User: The target is a PhoU domain-containing protein from an unclassified member of the Desulfuromonadales.
Target sequence: MMTTRSVNEQLGLFSGVVANLIIMVEKASSGFNRQQIADLEEMLQYQKIVNDEIILLSGRLDEQLAKDQGLGRDFSLKLESVLAHVQLMAEDIGEMIPVLRKQIQQGIPFSQRGIAQTNELFEGQLEMLRVLADILQTDNEVLKTFLRQEKGPSLCQQCIDFATDHEDRLVEGLCLPHAAPIFLAMLDAVRNMARHGMEVAHLLMLEHRS
Starting binder sequence: MDVELEAFLNFLKEYGIPIEEVEKLADSKNPSEELKKFQEKYKGIPLTMLRIYVFGGYIRLKSQ

The two are predicted to dock like this:
Amino acid sequence: MMTTRSVNEQLGLFSGVVANLIIMVEKASSGFNRQQIADLEEMLQYQKIVNDEIILLSGRLDEQLAKDQGLGRDFSLKLESVLAHVQLMAEDIGEMIPVLRKQIQQGIPFSQRGIAQTNELFEGQLEMLRVLADILQTDNEVLKTFLRQEKGPSLCQQCIDFATDHEDRLVEGLCLPHAAPIFLAMLDAVRNMARHGMEVAHLLMLEHRS
Amino acid sequence: MDVELEAFLNFLKEYGIPIEEVEKLADSKNPSEELKKFQEKYKGIPLTMLRIYVFGGYIRLKSQ
């Protein structure tokens, strides 16, 4: 049977994984704004750390599930699902690495508007991940509601609005043509990451029942 | 019915997974090993997606 203290300790370990996702996005932002491959190589190293952490935590949950009975088993199943969402968030963030590497290595120019929007996406990711890390450390219901109902949807909508704005630029011939696949891949990565963060918040809002 | 529960039920329908099998898996001695057997049975479904839909879906059902 799991106690409230044991629950908070396990969620705190997940918060450490999210802290490393925050570092990955910071490296992506730095690499993009400085046009430095070295920042992307650091991003790759943190991705390996995150993957190793997820493997370790998943293994501990698997062992816990084999021992758990009753209500503690349900919570461990919830944590497995939460960790799976975090794993997919890490993969979504990691998809930014190859597109940013291509942009930098091939010198693909972004318009001033494309640069500004890309930086707004990084800021949105960071704000959301910081809220998620706080949720995992505190189990705070107000923060869960905020991420699920306000921050997550706002970031998703921003991705939709930027995609629409980009499409308008293409129709009017105002888009730099080689930047389009990179920018659109960035939008997809951010939107998919945000959806998983919203699901984590929602799963953590679900109550255990006798 | 919320959107996430509907997505779970649609996932089960798409792959022909009976809801009773999900409950049996969750109550088994080793749910993680049973999930790997599901993955072998339903080739092409990543284990991560099974953790999301099977484990997460079960938790949503119990929260009803």
């Amino acid at each position: 049977m799991m106690t409230t203290r044991s629950v908070n300790e396990q969620l705190g370990l997940f918060s450490g994984v999210v802290a490393n996702l925050i570092i990955m996005v910071e490296k992506a932002s730095s690499g993009f704004n400085r046009q430095q491959i070295a920042d992307l190589e650091e991003m790759l190293q943190y991705q390996k750390i995150v993957n190793d952490e997820i493997i370790l935590l998943s293994g501990r949950l698997d062992e816990q599930l084999a021992k758990d009975q009753g209500l503690g088993r349900d919570f461990s199943l919830k944590l497995e699902s939460v960790l799976a969402h975090v794993q997919l968030m890490a993969e979504d963030i990691g998809e930014m690495i190859p597109v940013l590497r291509k942009q930098i290595q091939q010198g693909i120019p972004f318009s001033q508007r494309g640069i500004a929007q890309t930086n707004e996406l990084f800021e949105g990711q960071l704000e959301m991940l910081r809220v998620l890390a706080d949720i995992l450390q505190t189990d705070n219901e107000v923060l869960k509601t905020f991420l699920r109902q306000e921050k997550g949807p706002s970031l998703c909508q921003q991705c939709i609005d930027f995609a629409t704005d980009h499409e308008d630029r293409l129709v009017e011939g105002l888009c730099l043509p080689h930047a389009a696949p990179i920018f659109l891949a960035m939008l997809d990565a951010v939107r998919n990451m945000a959806r998983h963060g919203m699901e984590v918040a929602h799963l953590l809002m679900l109550e255990h029942r006798s | 019915m919320d959107v996430e529960l509907e997505a779970f039920l649609n996932f089960l329908k798409e792959y022909g997974i009976p809801i009773e099998e999900v409950e049996k898996l969750a109550d088994s001695k080793n749910p993680s090993e049973e999930l790997k057997k599901f993955q072998e049975k339903y080739k092409g479904i990543p284990l991560t997606m099974l953790r999301i839909y099977v484990f997460g879906g079960y938790i949503r059902l119990k929260s009803q």
Every structure and binding effect discussed here is a model's computed estimate, and none has been measured. The first round is a single replacement on the binder's helix 3, P to L at position 31. Is its effect on affinity positive, negative, or null?

Model: Negative, and by a large margin in the prediction. P31 sits against the target's L65 and R73. With L31 the model finds no placement it trusts, so those contacts can't be counted on. Leucine is hydrophobic too, so lost greasiness is not the likely reason, and the contacts don't supply another. The working design keeps P31.

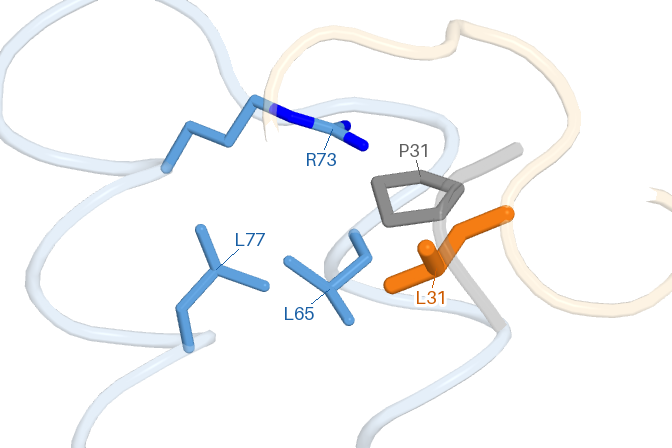
P to L at position 31, with the old side chain in gray, the new one in orange and the target's L65, R73 and L77 in blue. Here and below, any dashes link polar atoms that lie close in one sampled model; the text goes by what most predictions agree on, which may be fewer bonds.

User: The second round makes two replacements: E to D at position 4, on helix 1, and A to P at position 26, on helix 2. Would the pair disrupt binding to the target?

Model: Yes, binding is predicted to be badly disrupted. E4 forms a salt bridge with the target's R148 and lies against E199 and H202, while A26 uses its backbone to hydrogen-bond the target's R73. The variant has no reliable modelled pose. Aspartate keeps the charge on a shorter side chain, and proline has no backbone N-H to offer, so either could plausibly hurt; the round can't separate them. Both are dropped.

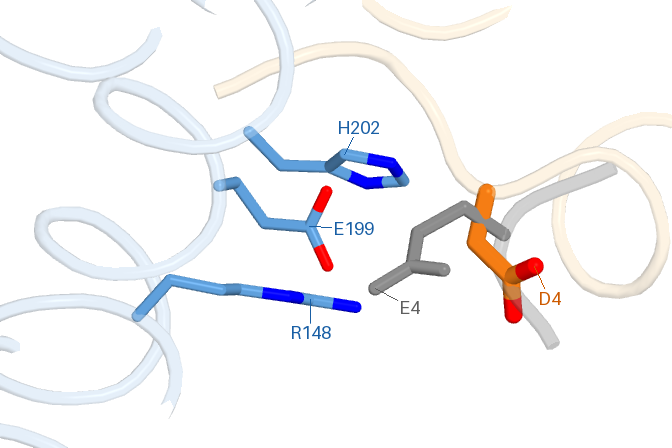
E to D at position 4, laid onto the earlier design's pose, with the target's R148, E199 and H202.

User: Next come three replacements on helix 4: Y to R at position 58, I to D at position 59 and K to N at position 62. How would you characterise their impact on the bound state?

Model: The bound state is predicted to be strongly destabilised. Before the change, Y58 rests on the target's L77, I59 covers D74, L77 and K78, and K62 pairs with D74 in a salt bridge. Afterwards the model can't place the binder with confidence. A likely reason is charge: D59 brings a negative charge close to D74, and N62 gives up the positive one that balanced it. The share owed to each replacement is unknown, and the working design is unchanged.

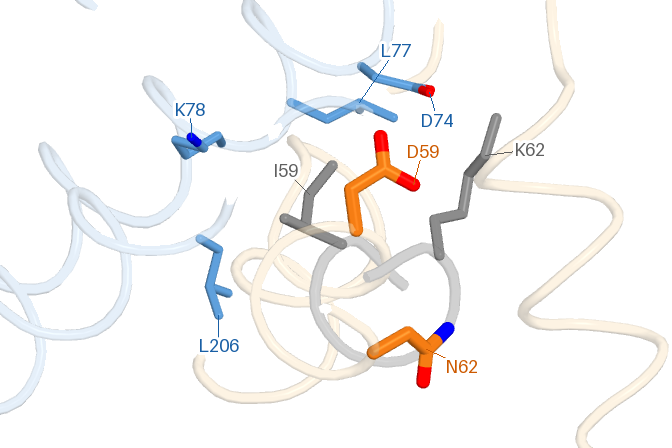
I to D at position 59 and K to N at position 62, laid onto the earlier design's pose, with the target's D74, L77, K78 and L206.

User: This round pairs S to A at position 32, on helix 3, with I to L at position 59, on helix 4. Is the effect on affinity positive, negative, or null?

Model: Positive: the pair is predicted to bind better. S32 hydrogen-bonds the target's D62; A32 loses that bond but still sits against D62. L59 keeps I59's contacts with D74, L77 and K78 and adds H208. The wider reach of L59 may outweigh the lost hydrogen bond, though the two were never tested apart. Both A32 and L59 join the working design.

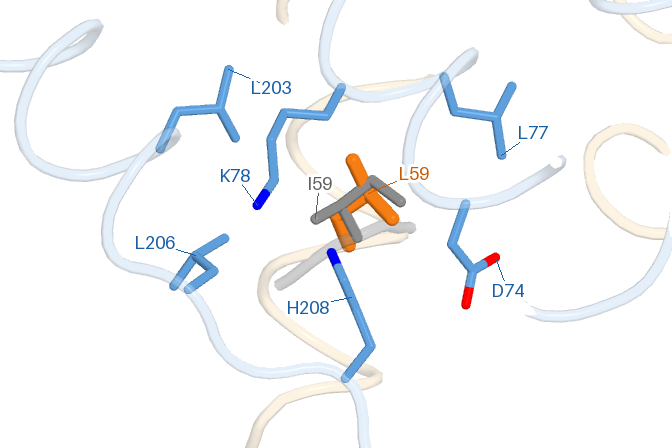
I to L at position 59, with the target's D74, L77, K78, L203, L206 and H208.

User: From that updated design, the replacements are D to Q at position 2, in a loop, F to H at position 55, on helix 4, and Q to W at position 64, in the closing loop. Would they disrupt binding?

Model: Yes, severely, according to the prediction. F55 lies against the target's L65, L77 and E80, whereas D2 only grazes H202 and Q64 has no lasting contact. The variant's pose is not trustworthy. Histidine is smaller and more polar than phenylalanine, a poorer match for two leucines, so F55 is the natural suspect, but the round doesn't prove it. None of the three is kept.

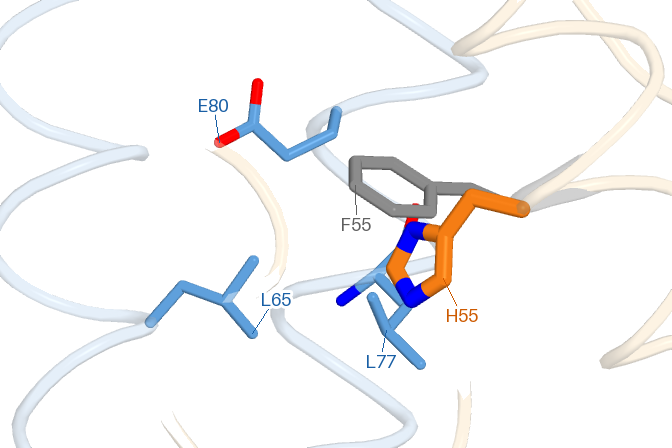
F to H at position 55, laid onto the earlier design's pose, with the target's L65, L77 and E80.

User: Two more on helix 4: Y to R at position 58 and R to Y at position 60. How would you characterise the impact on the bound state?

Model: It is predicted to be strongly destabilised, even though the new contacts look attractive. R58 trades Y58's contact with the target's L77 for a salt bridge with D74. Y60 hydrogen-bonds E199 and H202 and leans on L203 and L206, where R60 had only light touches. Meanwhile the binder's R51 loses its backbone bond to S81 and its contact with A84. That shift may contribute, but the contacts don't really account for so large a drop. Y58 and R60 stay.

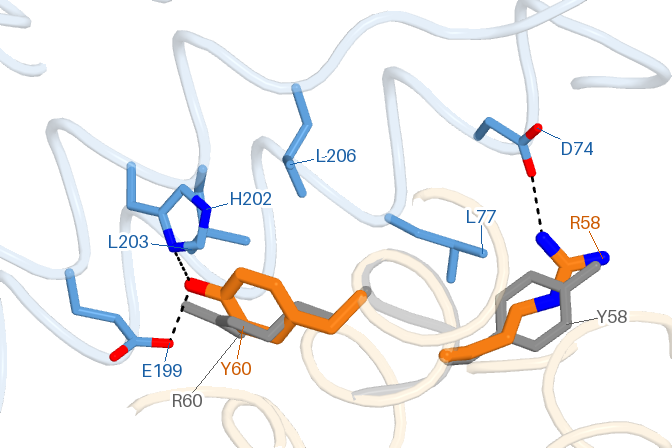
Y to R at position 58 and R to Y at position 60, with the target's D74, L77, E199, H202, L203 and L206.

User: Now a single replacement on helix 3, A to Y at position 32. Positive, negative, or null for affinity?

Model: Negative, with a large predicted loss. A32 sits snugly against the target's D62, and with Y32 the model has no dependable pose. Tyrosine is far bulkier than alanine, so crowding is the likeliest explanation. The working design keeps A32.

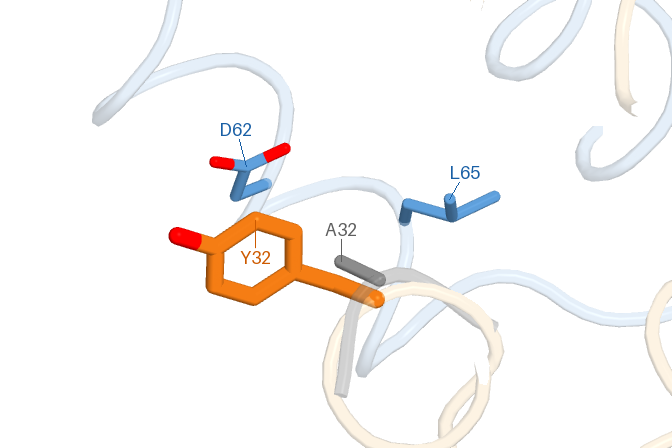
A to Y at position 32, with the target's D62 and L65.

User: Three replacements together: K to M at position 29, in a loop, R to H at position 51, on helix 4, and Q to Y at position 64, in the closing loop. Would binding be disrupted?

Model: Yes, the prediction is much worse. R51 is a hub: it forms salt bridges with the target's D62 and E80, hydrogen-bonds S58, and bonds S81 through its backbone. K29 only brushes A66 and R73, and Q64 has no steady contact. The variant gets no convincing pose. Histidine is shorter and often uncharged, so it probably can't serve two acids as arginine does, though its partners may share the blame. All three are rejected.

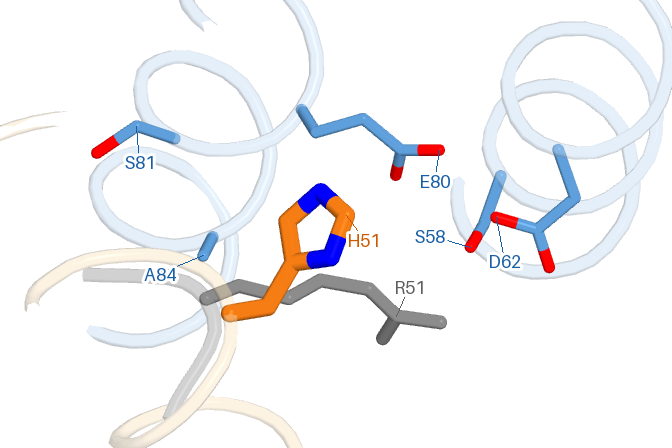
R to H at position 51, laid onto the earlier design's pose, with the target's S58, D62, E80, S81 and A84.

User: Staying at that position, R to K at position 51 alone. How does it affect the bound state?

Model: The bound state is predicted to be stabilised, a clear improvement. K51 keeps the salt bridges with the target's D62 and E80, the hydrogen bond to S58 and the backbone bond to S81. It gives up R51's contact with A84, and P31 loses its contact with R73. Retained positive charge explains why lysine is tolerated; the contacts don't show why it comes out ahead. K51 enters the working design.

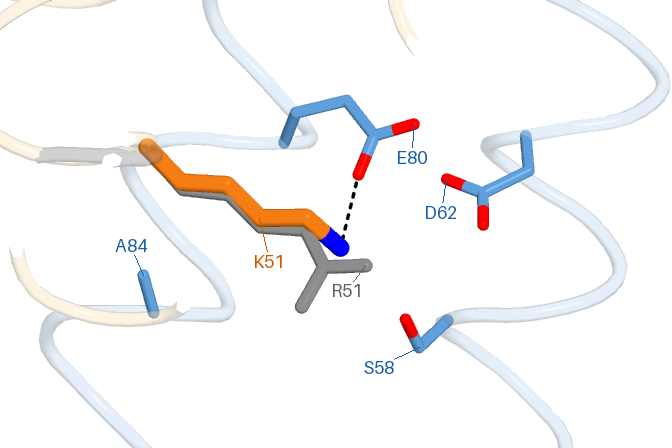
R to K at position 51, with the target's S58, D62, E80 and A84.

User: This round combines A to L at position 26, on helix 2, with K to R at position 51 and F to D at position 55, both on helix 4. What is the effect on affinity?

Model: Negative, and heavily so in the prediction, with no credible pose. A26's backbone bond to the target's R73, K51's polar network and F55's contacts with L65, L77 and E80 all become uncertain. R51 had a confident pose in the previous working design, so the damage more likely comes from L26 or D55. D55 would set a negative charge beside E80 and among leucines, a plausible fault. The working design stands.

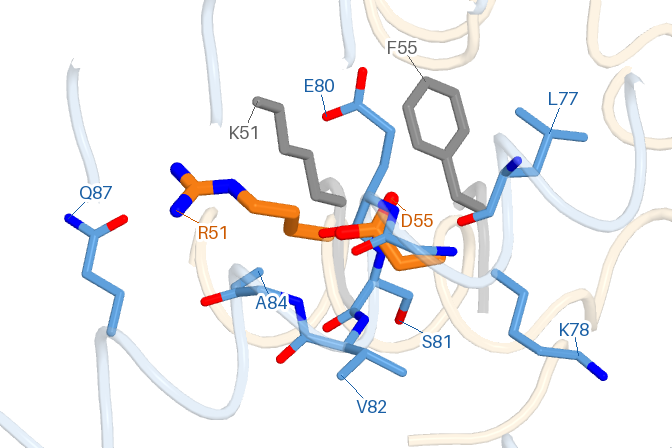
K to R at position 51 and F to D at position 55, laid onto the earlier design's pose, with the target's L77, E80, S81, A84 and Q87 among the residues drawn.

User: Three gentler-looking replacements on helix 4: I to L at position 52, F to I at position 55 and Y to F at position 58. Would they disrupt binding?

Model: Yes, a large disruption is predicted. I52 fits against the target's A84, H85 and L88, F55 against L65, L77 and E80, and Y58 against L77. All the new side chains are hydrophobic, yet the pose is no longer reliable. I55 lacks the aromatic ring of F55, which may matter, but no single replacement can be blamed. The originals remain.

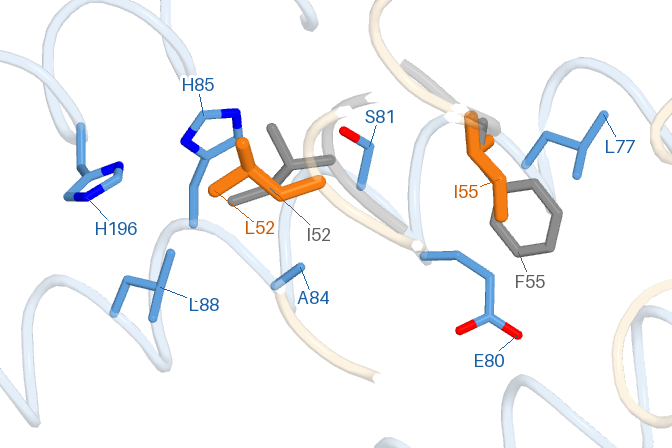
I to L at position 52 and F to I at position 55, with the target's L77, E80, S81, A84, H85, L88 and H196.

User: Next, T to A at position 48 and S to A at position 63, both on helix 4. How would you characterise their impact?

Model: The bound state is predicted to be essentially unaltered. T48 touches the target's Q87, and A48 touches L88 instead. S63 grazes L206 and E207; A63 grazes only L206. The binder's L59 also loses H208. These are small side chains with modest contacts, which probably explains the tolerance. With no gain, neither is adopted.

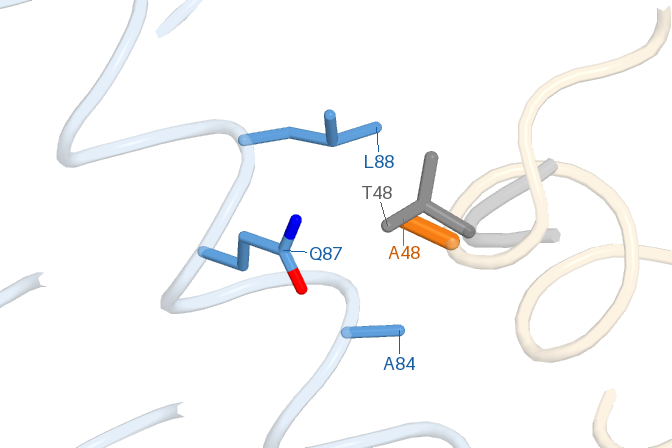
T to A at position 48, with the target's A84, Q87 and L88.

User: One replacement at the end of helix 2, D to E at position 27. Positive, negative, or null?

Model: Null, as predicted. D27 bonds the target's R73 through its backbone, while E27 barely meets R73, and the neighbouring A26 loses its backbone bond there too. Elsewhere, the binder's R60 gains a hydrogen bond to H202, which may offset some of the loss. The negative charge is the same either way. D27 stays.

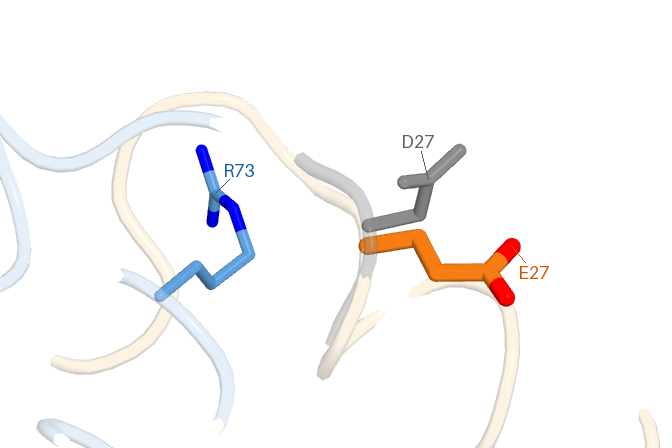
D to E at position 27, with the target's R73.

User: Then M to E at position 49, on helix 4. Would it disrupt binding to the target?

Model: No, binding is predicted to look undisturbed. M49 only skims the target's L88, and E49 has no steady contact, while the binder's T48 picks up L88. A side chain that contributes so little probably has little to lose. M49 is retained, since the change brings no advantage.

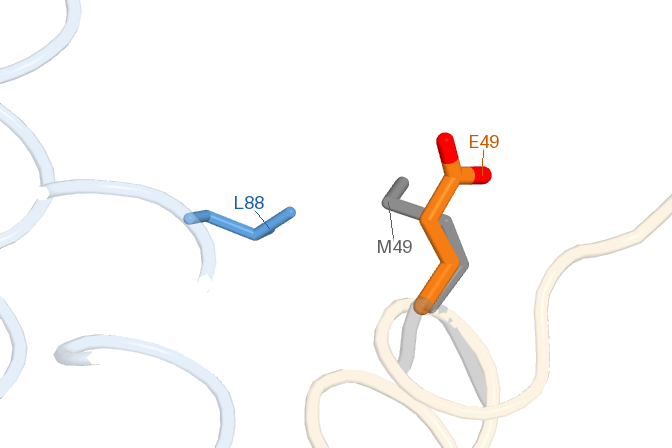
M to E at position 49, with the target's L88.

User: Three replacements now: D to N at position 2, in a loop, with L to Q at position 59 and K to Y at position 62, on helix 4. What happens to the bound state?

Model: It is predicted to be strongly destabilised. L59 covers the target's D74, L77, K78 and H208. Q59 hydrogen-bonds H208 and the backbone of D74 but no longer covers L77. Y62 swaps K62's salt bridge with D74 for contact with R209, and N2 loses D2's faint touch on H202. Lost hydrophobic cover and lost charge pairing are both plausible causes, and the round can't rank them. Nothing is carried forward.

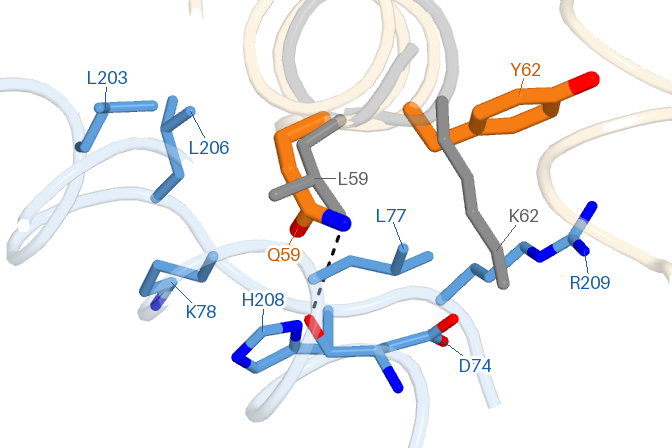
L to Q at position 59 and K to Y at position 62, with the target's D74, L77, K78, L203, L206, H208 and R209.

User: Back to T to A at position 48, this time alone. Is the effect on affinity positive, negative, or null?

Model: Null in the prediction. T48's contact with the target's Q87 gives way to contacts between A48 and the target's A84 and L88. One small side chain replaces another, so a near-even trade is reasonable. The working design still has T48.

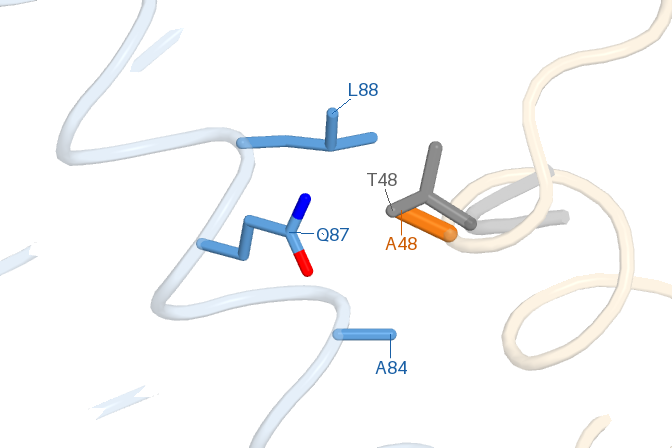
T to A at position 48 on its own, with the target's A84, Q87 and L88.

User: The same T to A at position 48 now comes with A to V at position 26, on helix 2, and R to D at position 60, on helix 4. Would this set disrupt binding?

Model: No, it is predicted to enhance binding. V26 keeps the backbone bond to the target's R73, and A48 rests on L88. D60 gives up R60's salt bridge with E199 and contact with L203 for a hydrogen bond to H202. P31 regains R73, while E4 loses its contact with E199 and K51 its backbone bond to S81. Since A48 alone was neutral, the gain probably involves V26, D60 or the combination. The contacts don't settle which, especially as D60 adds an acid near E199. All three are adopted.

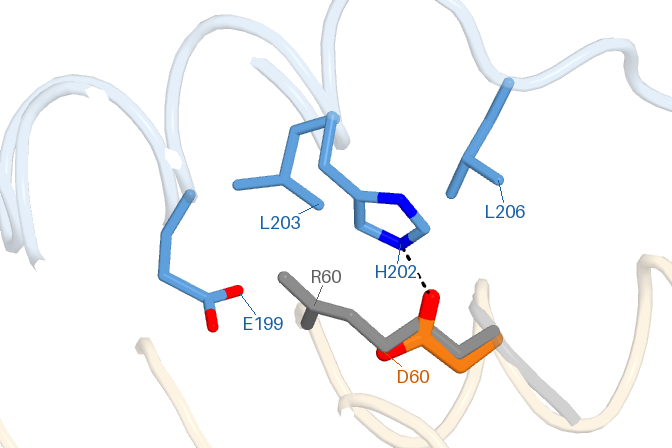
R to D at position 60, with the target's E199, H202, L203 and L206.

User: Where does that leave the design?

Model: This last working design is the best overall, predicted to bind far better than the start. It carries V26, A32, A48, K51, L59 and D60.
Final binder sequence: MDVELEAFLNFLKEYGIPIEEVEKLVDSKNPAEELKKFQEKYKGIPLAMLKIYVFGGYLDLKSQ

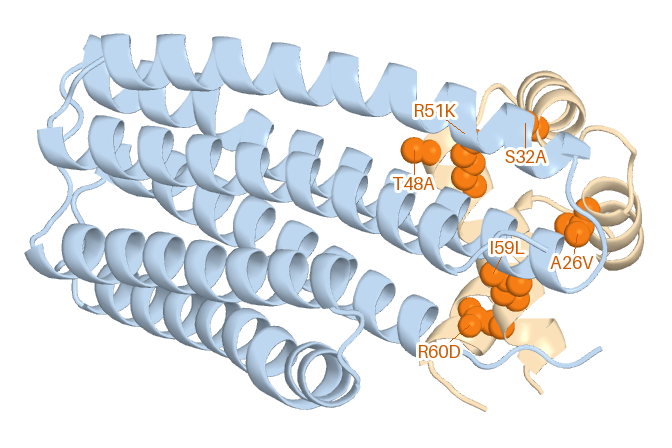
The whole final complex, with the target in pale blue, the binder in pale orange and the side chains that differ from the start as orange spheres.

User: So what does this target want from a binder?

Model: The predictions favor a hydrophobic face on helix 4: I52 against the target's A84, H85 and L88, F55 against L65 and L77, Y58 on L77, and L59 across D74, L77, K78 and H208. Polar or charged replacements at 55 and 59 appear only in failed sets, and even hydrophobic swaps at 52, 55 and 58 failed together, so shape may matter as well.

Around that face, charge should match. Position 51 wants a long, positive side chain for D62 and E80, with lysine favored over arginine. K62 suits D74, and E4 suits R148, though their replacements were only tested in company.

On helix 3, keep P31, and keep position 32 small: tyrosine there failed by itself. At position 26, valine is compatible with the backbone bond to R73, while proline and leucine appear only in failed sets. Positions 27, 48 and 49 tolerate the single changes tried, so they offer freedom but little gain. Position 60 remains open: aspartate belongs to a successful set, but its own contribution is unproven.